Antibody Fv variants against a bacterial cytosolic protein

The target is a cytosolic protein from bacteria: MGIFNTLFSGSNEPKKEKNIQWLPLTTKTQLDDIQSKSLTKTQAIFKHSTRCGISRMVLKQFESDFNLNEDQIDLIFLDLLVYRDISNEIAERFQVMHESPQILIIRNGVVVAHSSHGGINDLDINKYI

The starting Fv, numbered sequentially along each chain: VH: QVQLQESGPGLVKPSETLSLTCTVSGFSVRRSSWHWVRQAPGKGLEWLGVIRKNGLKLYNTPFTSRLTISVDTSKNQFSLKLSSVTAADTAVYYCARAVSAYFLHWGQGTLVTVSS VL: EIVLTQSPDFQSVTPKEKVTITCRASQSVSHSLHWYQQKPDQSPKLLIKHASTLQSGIPSRFSGSGSGTDFTLTINSLEAEDAATYYCQQSMSLTRTFGQGTKLEIK

Folding the sequences together gives this model.
């Protein structure tokens, strides 16, 4: 009985749960790495305030809509409650006005698209792969 | 390049269901969020709702019990159903695509009249 | 719900004049406010995105300004073809809302 159950059980693959691998952005030096990586792989920085209801709702919808895998894009998470200095550096370096929440898409060392607030959920991220 | 075109009956009887289809050309319906907006004669624009890429829907509060938005990927279309209509639902209905928060692509609009 | 209130509702204007239309939000929308033009029997057309960015192909006589709760659309030298109804729209929330509209007519 165990051999037949093992054989039949081994043929059923579980459904994949959506599992988004967020890379935390916690140092300004990581921005240099992000820009360098963006030469060969799209980088997306998501700025989020963990205590803001709108920011959480937008993030939840973004995660629900997300359909790319980790070899197509790096998803990078910036906690605005802790790392406001990094958010300021992003705005200066990439010349994109700070918003909360905000997503920035980086290719070839520059921001090629950005969106904020409810608009984040309308951004076609697949266009930038 | 992206083109939207509404279609459906121009006349609907009270208490029945208004049903419209938006045909999308030059873009895959699976790759975007799709919106419906209406405009009663002589009135302003009213956002009705959105269907997202993953099939999740968000409706404007007055319509949550009557509105259904759906997608047919095989026909590259999305649709609107509004149940239990009254004369107040007489309007031009637009399908629209939002690009980074704003509505860049609009259909030409179709007038639906609710009348006995 | 975020309510957008435009002013004025209607304005009769003379060609070559400077025209301003305002939009006030019931709560801050930061820069997530957009302006549309709608001519009779036509679909809305995007003019200004993100409060102040002119959409490609729109004449430079159109400009937008403001942030937070108070926004302005300006037409610096009105042309006859600018007779239309103008709407603001917010994208701060997951839902969208429009202002009630401002109709411009030529004297």
């Amino acid at each position: 009985m165990g051999i037949f159950n093992t054989l039949f059980s081994g043929s059923n693959e579980p459904k994949k749960e959506k599992n988004i691998q967020w890379l935390p952005l916690t140092t300004k030096t990581q921005l240099d790495d992000i820009q360098s990586k963006s030469l060969t792989k799209t980088q997306a920085i998501f700025k989020h305030s963990t205590r803001c209801g709108i920011s959480r709702m937008v993030l939840k919808q973004f995660e629900s809509d997300f359909n790319l895998n980790e070899d197509q894009i790096d998803l990078i998470f910036l906690d605005l409650l802790v790392y406001r200095d990094i958010s300021n550096e992003i705005a200066e370096r990439f010349q994109v006005m700070h918003e909360s929440p905000q997503i920035l898409i980086i290719r070839n060392g520059v921001v090629v698209a950005h969106s904020s607030h409810g608009g984040i959920n309308d951004l076609d991220i697949n266009k930038y792969i | 390049q992206v083109q939207l075109q509404e279609s459906g009956p121009g006349l609907v009887k009270p208490s029945e269901t208004l049903s419209l289809t938006c045909t999308v050309s030059g873009f895959s319906v699976r790759r975007s969020s799709w919106h419906w907006v209406r405009q009663a004669p002589g009135k302003g624009l009213e956002w009705l709702g959105v269907i997202r890429k993953n099939g999740l829907k968000l409706y404007n509060t007055p319509f949550t019990s009557r509105l259904t938005i759906s997608v047919d990927t095989s026909k590259n279309q999305f649709s609107l159903k509004l149940s239990s209509v009254t004369a107040a639902d007489t309007a031009v209905y637009y399908c629209a695509r939002a690009v980074s928060a704003y509505f860049l692509h609009w259909g030409q609009g179709t007038l639906v009249t609710v009348s006995s | 719900e975020i309510v957008l209130t435009q002013s004025p509702d209607f304005q009769s204007v003379t060609p070559k004049e400077k025209v301003t239309i305002t939009c006030r939000a019931s709560q801050s929308v930061s820069h997530s406010l957009h302006w549309y033009q709608q001519k009779p029997d036509q679909s809305p057309k995007l003019l200004i995105k993100h409060a102040s960015t002119l959409q490609s192909g729109i004449p430079s006589r159109f400009s937008g300004s403001g942030s937070g709760t108070d926004f302005t659309l300006t037409i610096n030298s009105l042309e006859a073809e600018d007779a239309a109804t103008y709407y603001c729209q917010q994208s701060m929330s997951l839902t969208r809302t429009f202002g009630q509209g401002t109709k411009l007519e030529i004297k």

All structures and outcomes here are computational predictions, and none has been checked by experiment.

The first mutant, VL S91Q, is predicted to bind far more weakly than the starting design. VL Ser91, in CDR-L3, forms a backbone-to-backbone hydrogen bond with target Gly118, whereas the glutamine version cannot be placed reliably on the target. The longer side chain probably lacks room where the two main chains meet.

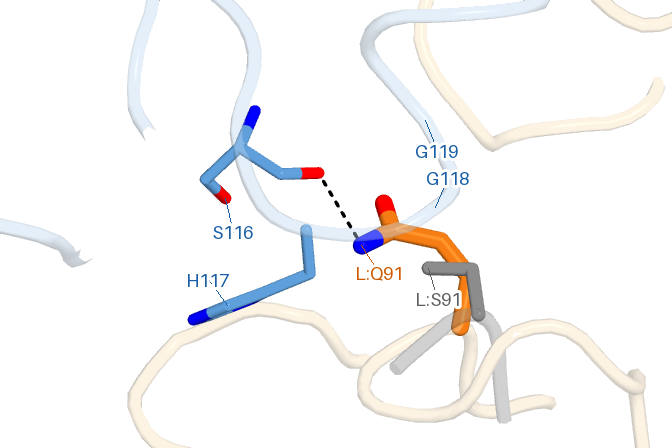
VL S91Q near target Ser116, His117, Gly118 and Gly119, with the old side chain in gray, the new one in orange and target residues in blue. Only one of the repeated predictions is pictured each time, with dashes for its possible hydrogen bonds; the text follows the consensus of the predictions, so the two can differ.

With VL M92K, predicted affinity decreases sharply from the start. VL Met92 rests against target His117 and shares a main-chain hydrogen bond with Gly118; lysine leaves the binding mode uncertain. The backbone groups are the same, so the likely problem is a charge where the target prefers a hydrophobic surface.

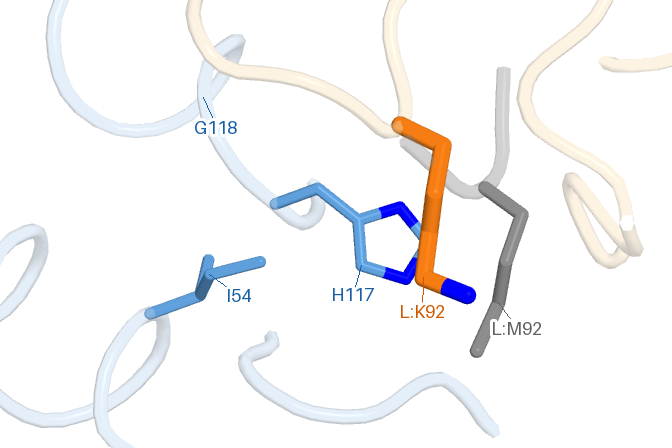
VL M92K beside target Ile54, His117 and Gly118.

VH R31N leaves predicted affinity about the same, and the starting design stays. In CDR-H1, VH Arg31 forms a salt bridge with target Asp124, which the shorter, neutral asparagine only grazes. This ion pair appears to contribute little.

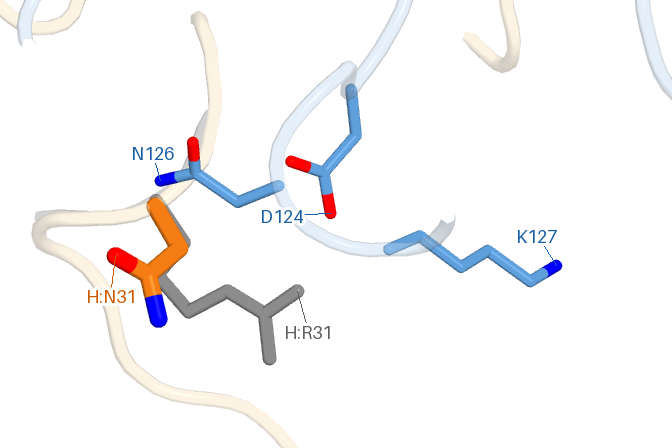
VH R31N with target Asp124, Asn126 and Lys127.

The mutant VH N54T/VL S30N/VL H31F greatly underperforms the start in silico. Originally, VH Asn54 lies against target Ser64 and Asp65 and hydrogen-bonds to both, VL Ser30 and VL His31 hydrogen-bond to target Glu99, and the histidine also contacts target Met97. No dependable complex emerges for the mutant. Phenylalanine cannot replace the histidine's hydrogen bond, but the loss cannot be assigned to any one mutation.

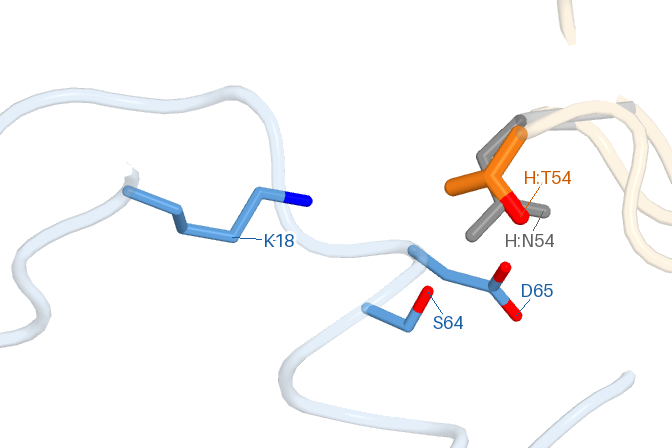
VH N54T, overlaid on the earlier design's pose, with target Lys18, Ser64 and Asp65.

VL S93Q is predicted to weaken binding relative to the start. VL Ser93 only brushes target Gly118, and with glutamine the Fv has no well-defined position. So light a contact does not explain the loss, although a larger residue might disturb the shape of CDR-L3.

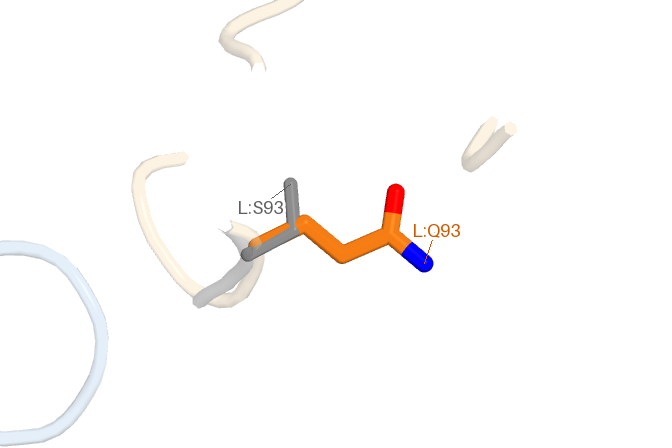
VL S93Q, overlaid on the earlier design's pose, with no target residue near enough to draw.

VH R52P underperforms the starting design in silico. VH Arg52, in CDR-H2, lies against target Gln61 and Asn121, while the proline mutant's placement is unresolved. Proline gives up the arginine's reach and restricts the backbone, and either could matter.

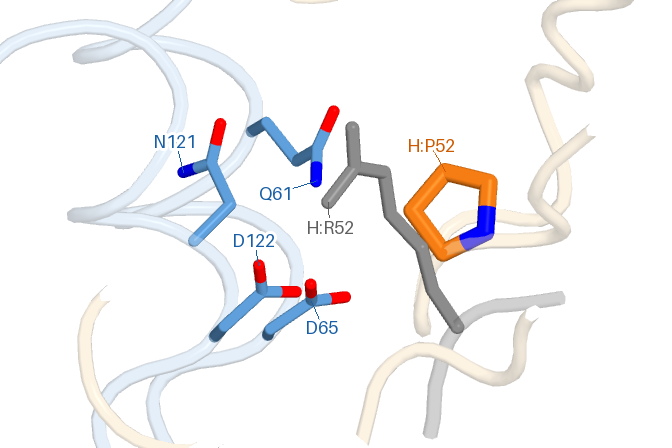
VH R52P among target Gln61, Asp65, Asn121 and Asp122.

For VH R52N/K53H/A98Y, predicted affinity falls far below that of the start. The original residues all touch the target: VH Arg52 at Gln61 and Asn121, VH Lys53 at Asp65, and VH Ala98 at Asp122. Their replacements yield no trustworthy arrangement. Removing two positive charges near an acidic surface and crowding the alanine's site with a ring are both plausible causes, which this mutant cannot separate.

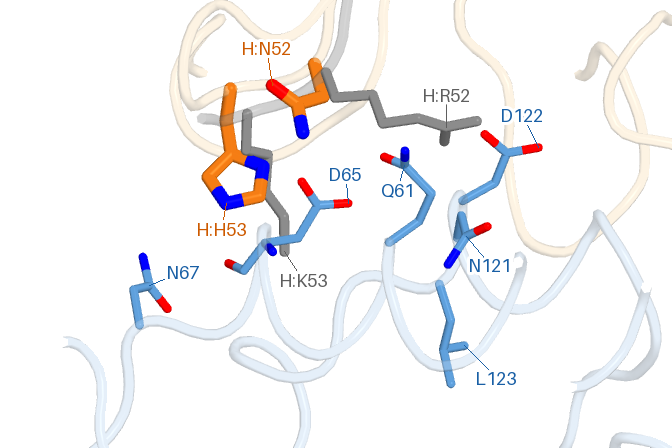
VH R52N/K53H, overlaid on the earlier design's pose, with target Gln61, Asp65, Asn121 and Asp122.

VL H31W is predicted to bind much more weakly than the start. VL His31 offers a ring to target Met97 and a hydrogen bond to target Glu99, but tryptophan gives no reliable complex. This CDR-L1 position seems to need a compact, polar ring, which would also fit the earlier mutant carrying phenylalanine.

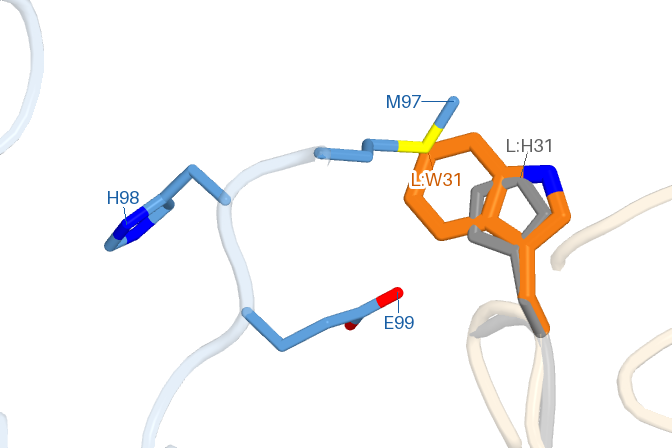
VL H31W, overlaid on the earlier design's pose, beside target Met97, His98 and Glu99.

VH A101N decreases predicted affinity compared with the start. In CDR-H3, VH Ala101 makes only glancing contact with target Gly119 and Asp122. Asparagine presses on target Gly119 and hydrogen-bonds to target Ser115 and the Ser116 backbone, but VL Arg96 loses its hydrogen bond to the target Gly118 backbone. The added bulk may shift the surrounding interface at a cost the new bonds do not repay.

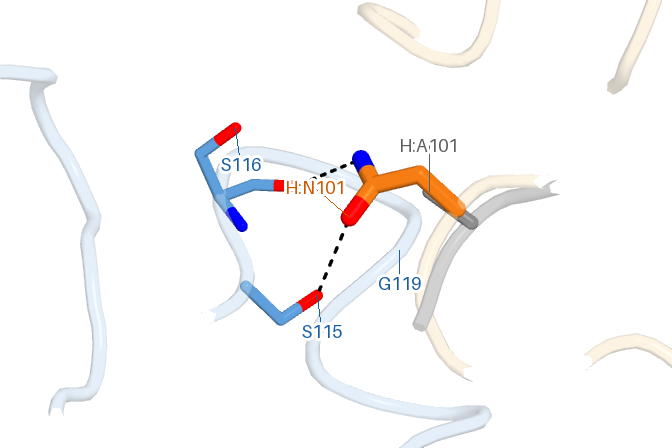
VH A101N, with the old binder overlaid on the new pose, near target Ser115, Ser116 and Gly119.

VH N54S/K57T/L58N outperforms the start in silico and becomes the best design so far. VH Ser54 keeps the asparagine's hydrogen bond and packing with target Asp65, gives up target Ser64, and adds a backbone hydrogen bond to target Lys15. VH Lys57 and VH Leu58 had no consistent partners; now VH Thr57 touches target Gly10 and hydrogen-bonds to the Ser11 backbone, and VH Asn58 hydrogen-bonds to target Gln61. Nearby, VH Arg52 gains a salt bridge with target Asp65, while VH Gly55 and VH Leu56 engage target Ser11. Short polar residues seem to improve the fit of CDR-H2 as a whole, though no single mutation can take the credit.

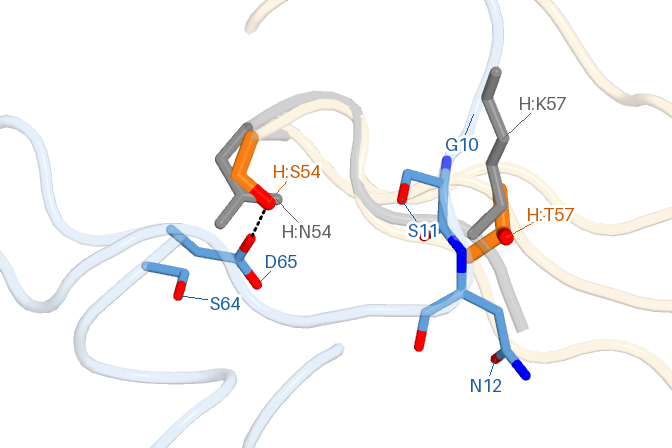
VH N54S/K57T, with the old binder overlaid on the new pose, near target Gly10, Ser11, Asn12, Ser64 and Asp65.

Adding VH G55D to that design makes no appreciable difference to predicted binding and is not kept. The main-chain hydrogen bond from VH Gly55 to target Ser11 gives way to a faint contact with target Asn12. VH Thr57 moves its own main-chain bond from target Ser11 to Asn12, and other neighbors gain or lose contacts along the same stretch. These interactions with the target's N-terminal segment look interchangeable.

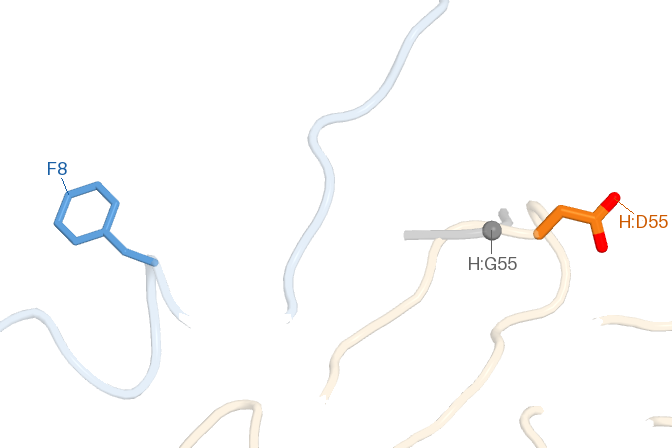
VH G55D with target Phe8.

VH R52E is predicted to weaken binding severely against the best design so far. VH Arg52 now lies along target Gln61 and Asp65 and pairs with the latter's charge, whereas glutamate leaves no credible docking. A carboxylate here would probably repel target Asp65. Together with the proline result, this suggests that both length and positive charge are useful.

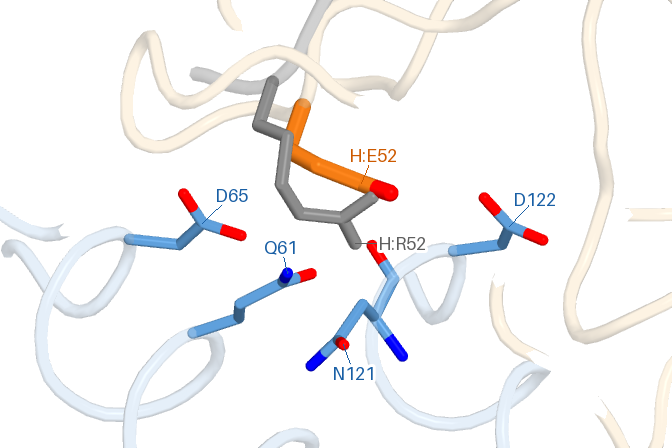
VH R52E, overlaid on the earlier design's pose, with target Gln61, Asp65, Asn121 and Asp122.

With VL M92Y, predicted affinity increases, and the mutation joins the best design so far. Like methionine, tyrosine rests on target His117 and keeps the main-chain bond to Gly118, so the contacts alone do not explain the gain. A flat, uncharged ring may fit the histidine better, consistent with the poor showing of lysine.

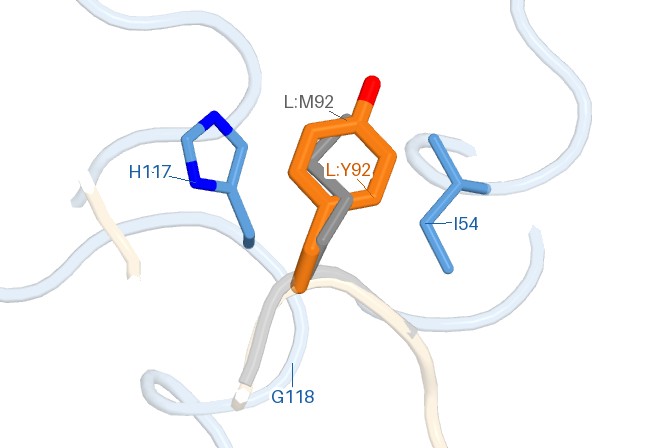
VL M92Y beside target Ile54, His117 and Gly118.

VH S100E underperforms this updated design in silico and is dropped. VH Ser100 hydrogen-bonds to target Ser115, while glutamate merely skims that residue and others around it, including target His114, Asp122 and Tyr128. New contacts from VH Ile51 and VH Ser70 to the target's N-terminal segment do not compensate. The lost hydrogen bond and a negative charge near target Asp122 are the likely costs.

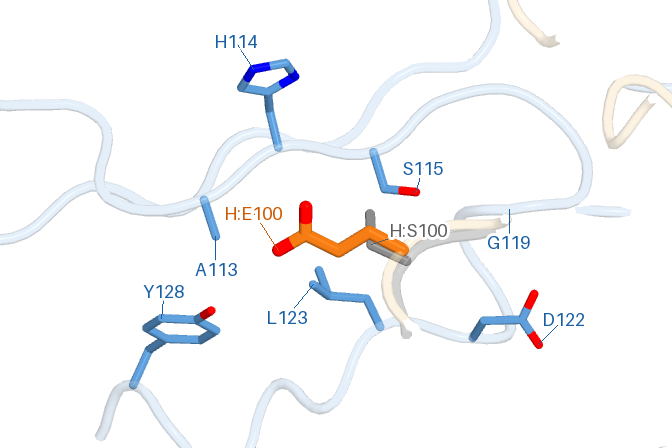
VH S100E among target Ala113, His114, Ser115, Gly119, Asp122, Leu123 and Tyr128.

The VH A101G mutant is predicted to bind more tightly than the best design so far and replaces it. Where alanine hardly meets target Gly119 and Asp122, glycine makes a backbone hydrogen bond to Asp122. Removing the methyl group probably lets the loop approach or turn toward the carboxylate, a reading that also fits the loss with the larger asparagine.

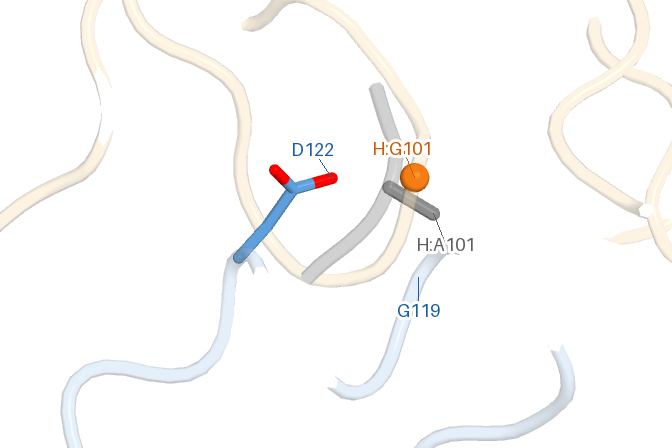
VH A101G next to target Gly119 and Asp122.

VH S33T performs about as well in silico as the best design so far, so serine stays. Both residues hydrogen-bond from CDR-H1 to target Asp122. Threonine preserves the hydroxyl, and its extra methyl group appears to be tolerated without benefit.

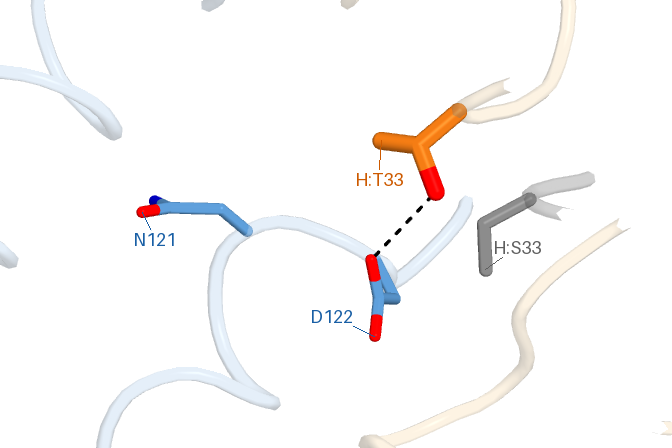
VH S33T next to target Asn121 and Asp122.

The best design overall carries VH N54S/K57T/L58N/A101G and VL M92Y, and is predicted to bind far more tightly than the start: VH: QVQLQESGPGLVKPSETLSLTCTVSGFSVRRSSWHWVRQAPGKGLEWLGVIRKSGLTNYNTPFTSRLTISVDTSKNQFSLKLSSVTAADTAVYYCARAVSGYFLHWGQGTLVTVSS VL: EIVLTQSPDFQSVTPKEKVTITCRASQSVSHSLHWYQQKPDQSPKLLIKHASTLQSGIPSRFSGSGSGTDFTLTINSLEAEDAATYYCQQSYSLTRTFGQGTKLEIK

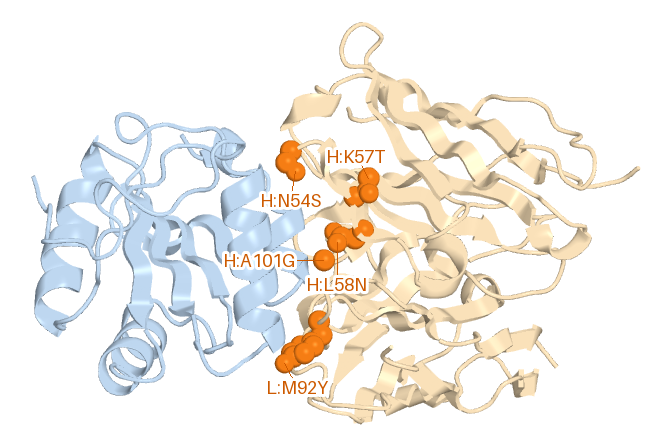
The whole final complex, with the target in pale blue, the binder in pale orange and side chains that differ from the start as orange spheres.

The predictions favor a close fit around target His117, Gly118 and Asp122. VL Ser91 and VL Tyr92 bond to target Gly118 through their backbones, with a small residue preferred at the first position and an aromatic one at the second, where the final ring covers target Ile54 and His117. Target Asp122 takes a salt bridge from VL Arg96 and hydrogen bonds from VH Ser33, VH His35 and the VH Gly101 backbone. Alongside, VH Ser100 suits target Ser115, and VL His31 suits target Met97 and Glu99.

At the target helix bearing Gln61 and Asp65, the predictions favor VH Arg52 with the short polar set of VH Ser54, Thr57 and Asn58, tested only as a group. VL Leu94, never varied, supplies hydrophobic contact to target Met57 and Val58. The salt bridge to target Asp124 seems dispensable, and contacts with the target's N-terminal segment do not persist in the final complex. The changes to avoid in silico are added bulk at VL 31, 91 and 93 or VH 101, lysine at VL 92, loss of VH Arg52, and acidic side chains facing target Asp65 or Asp122.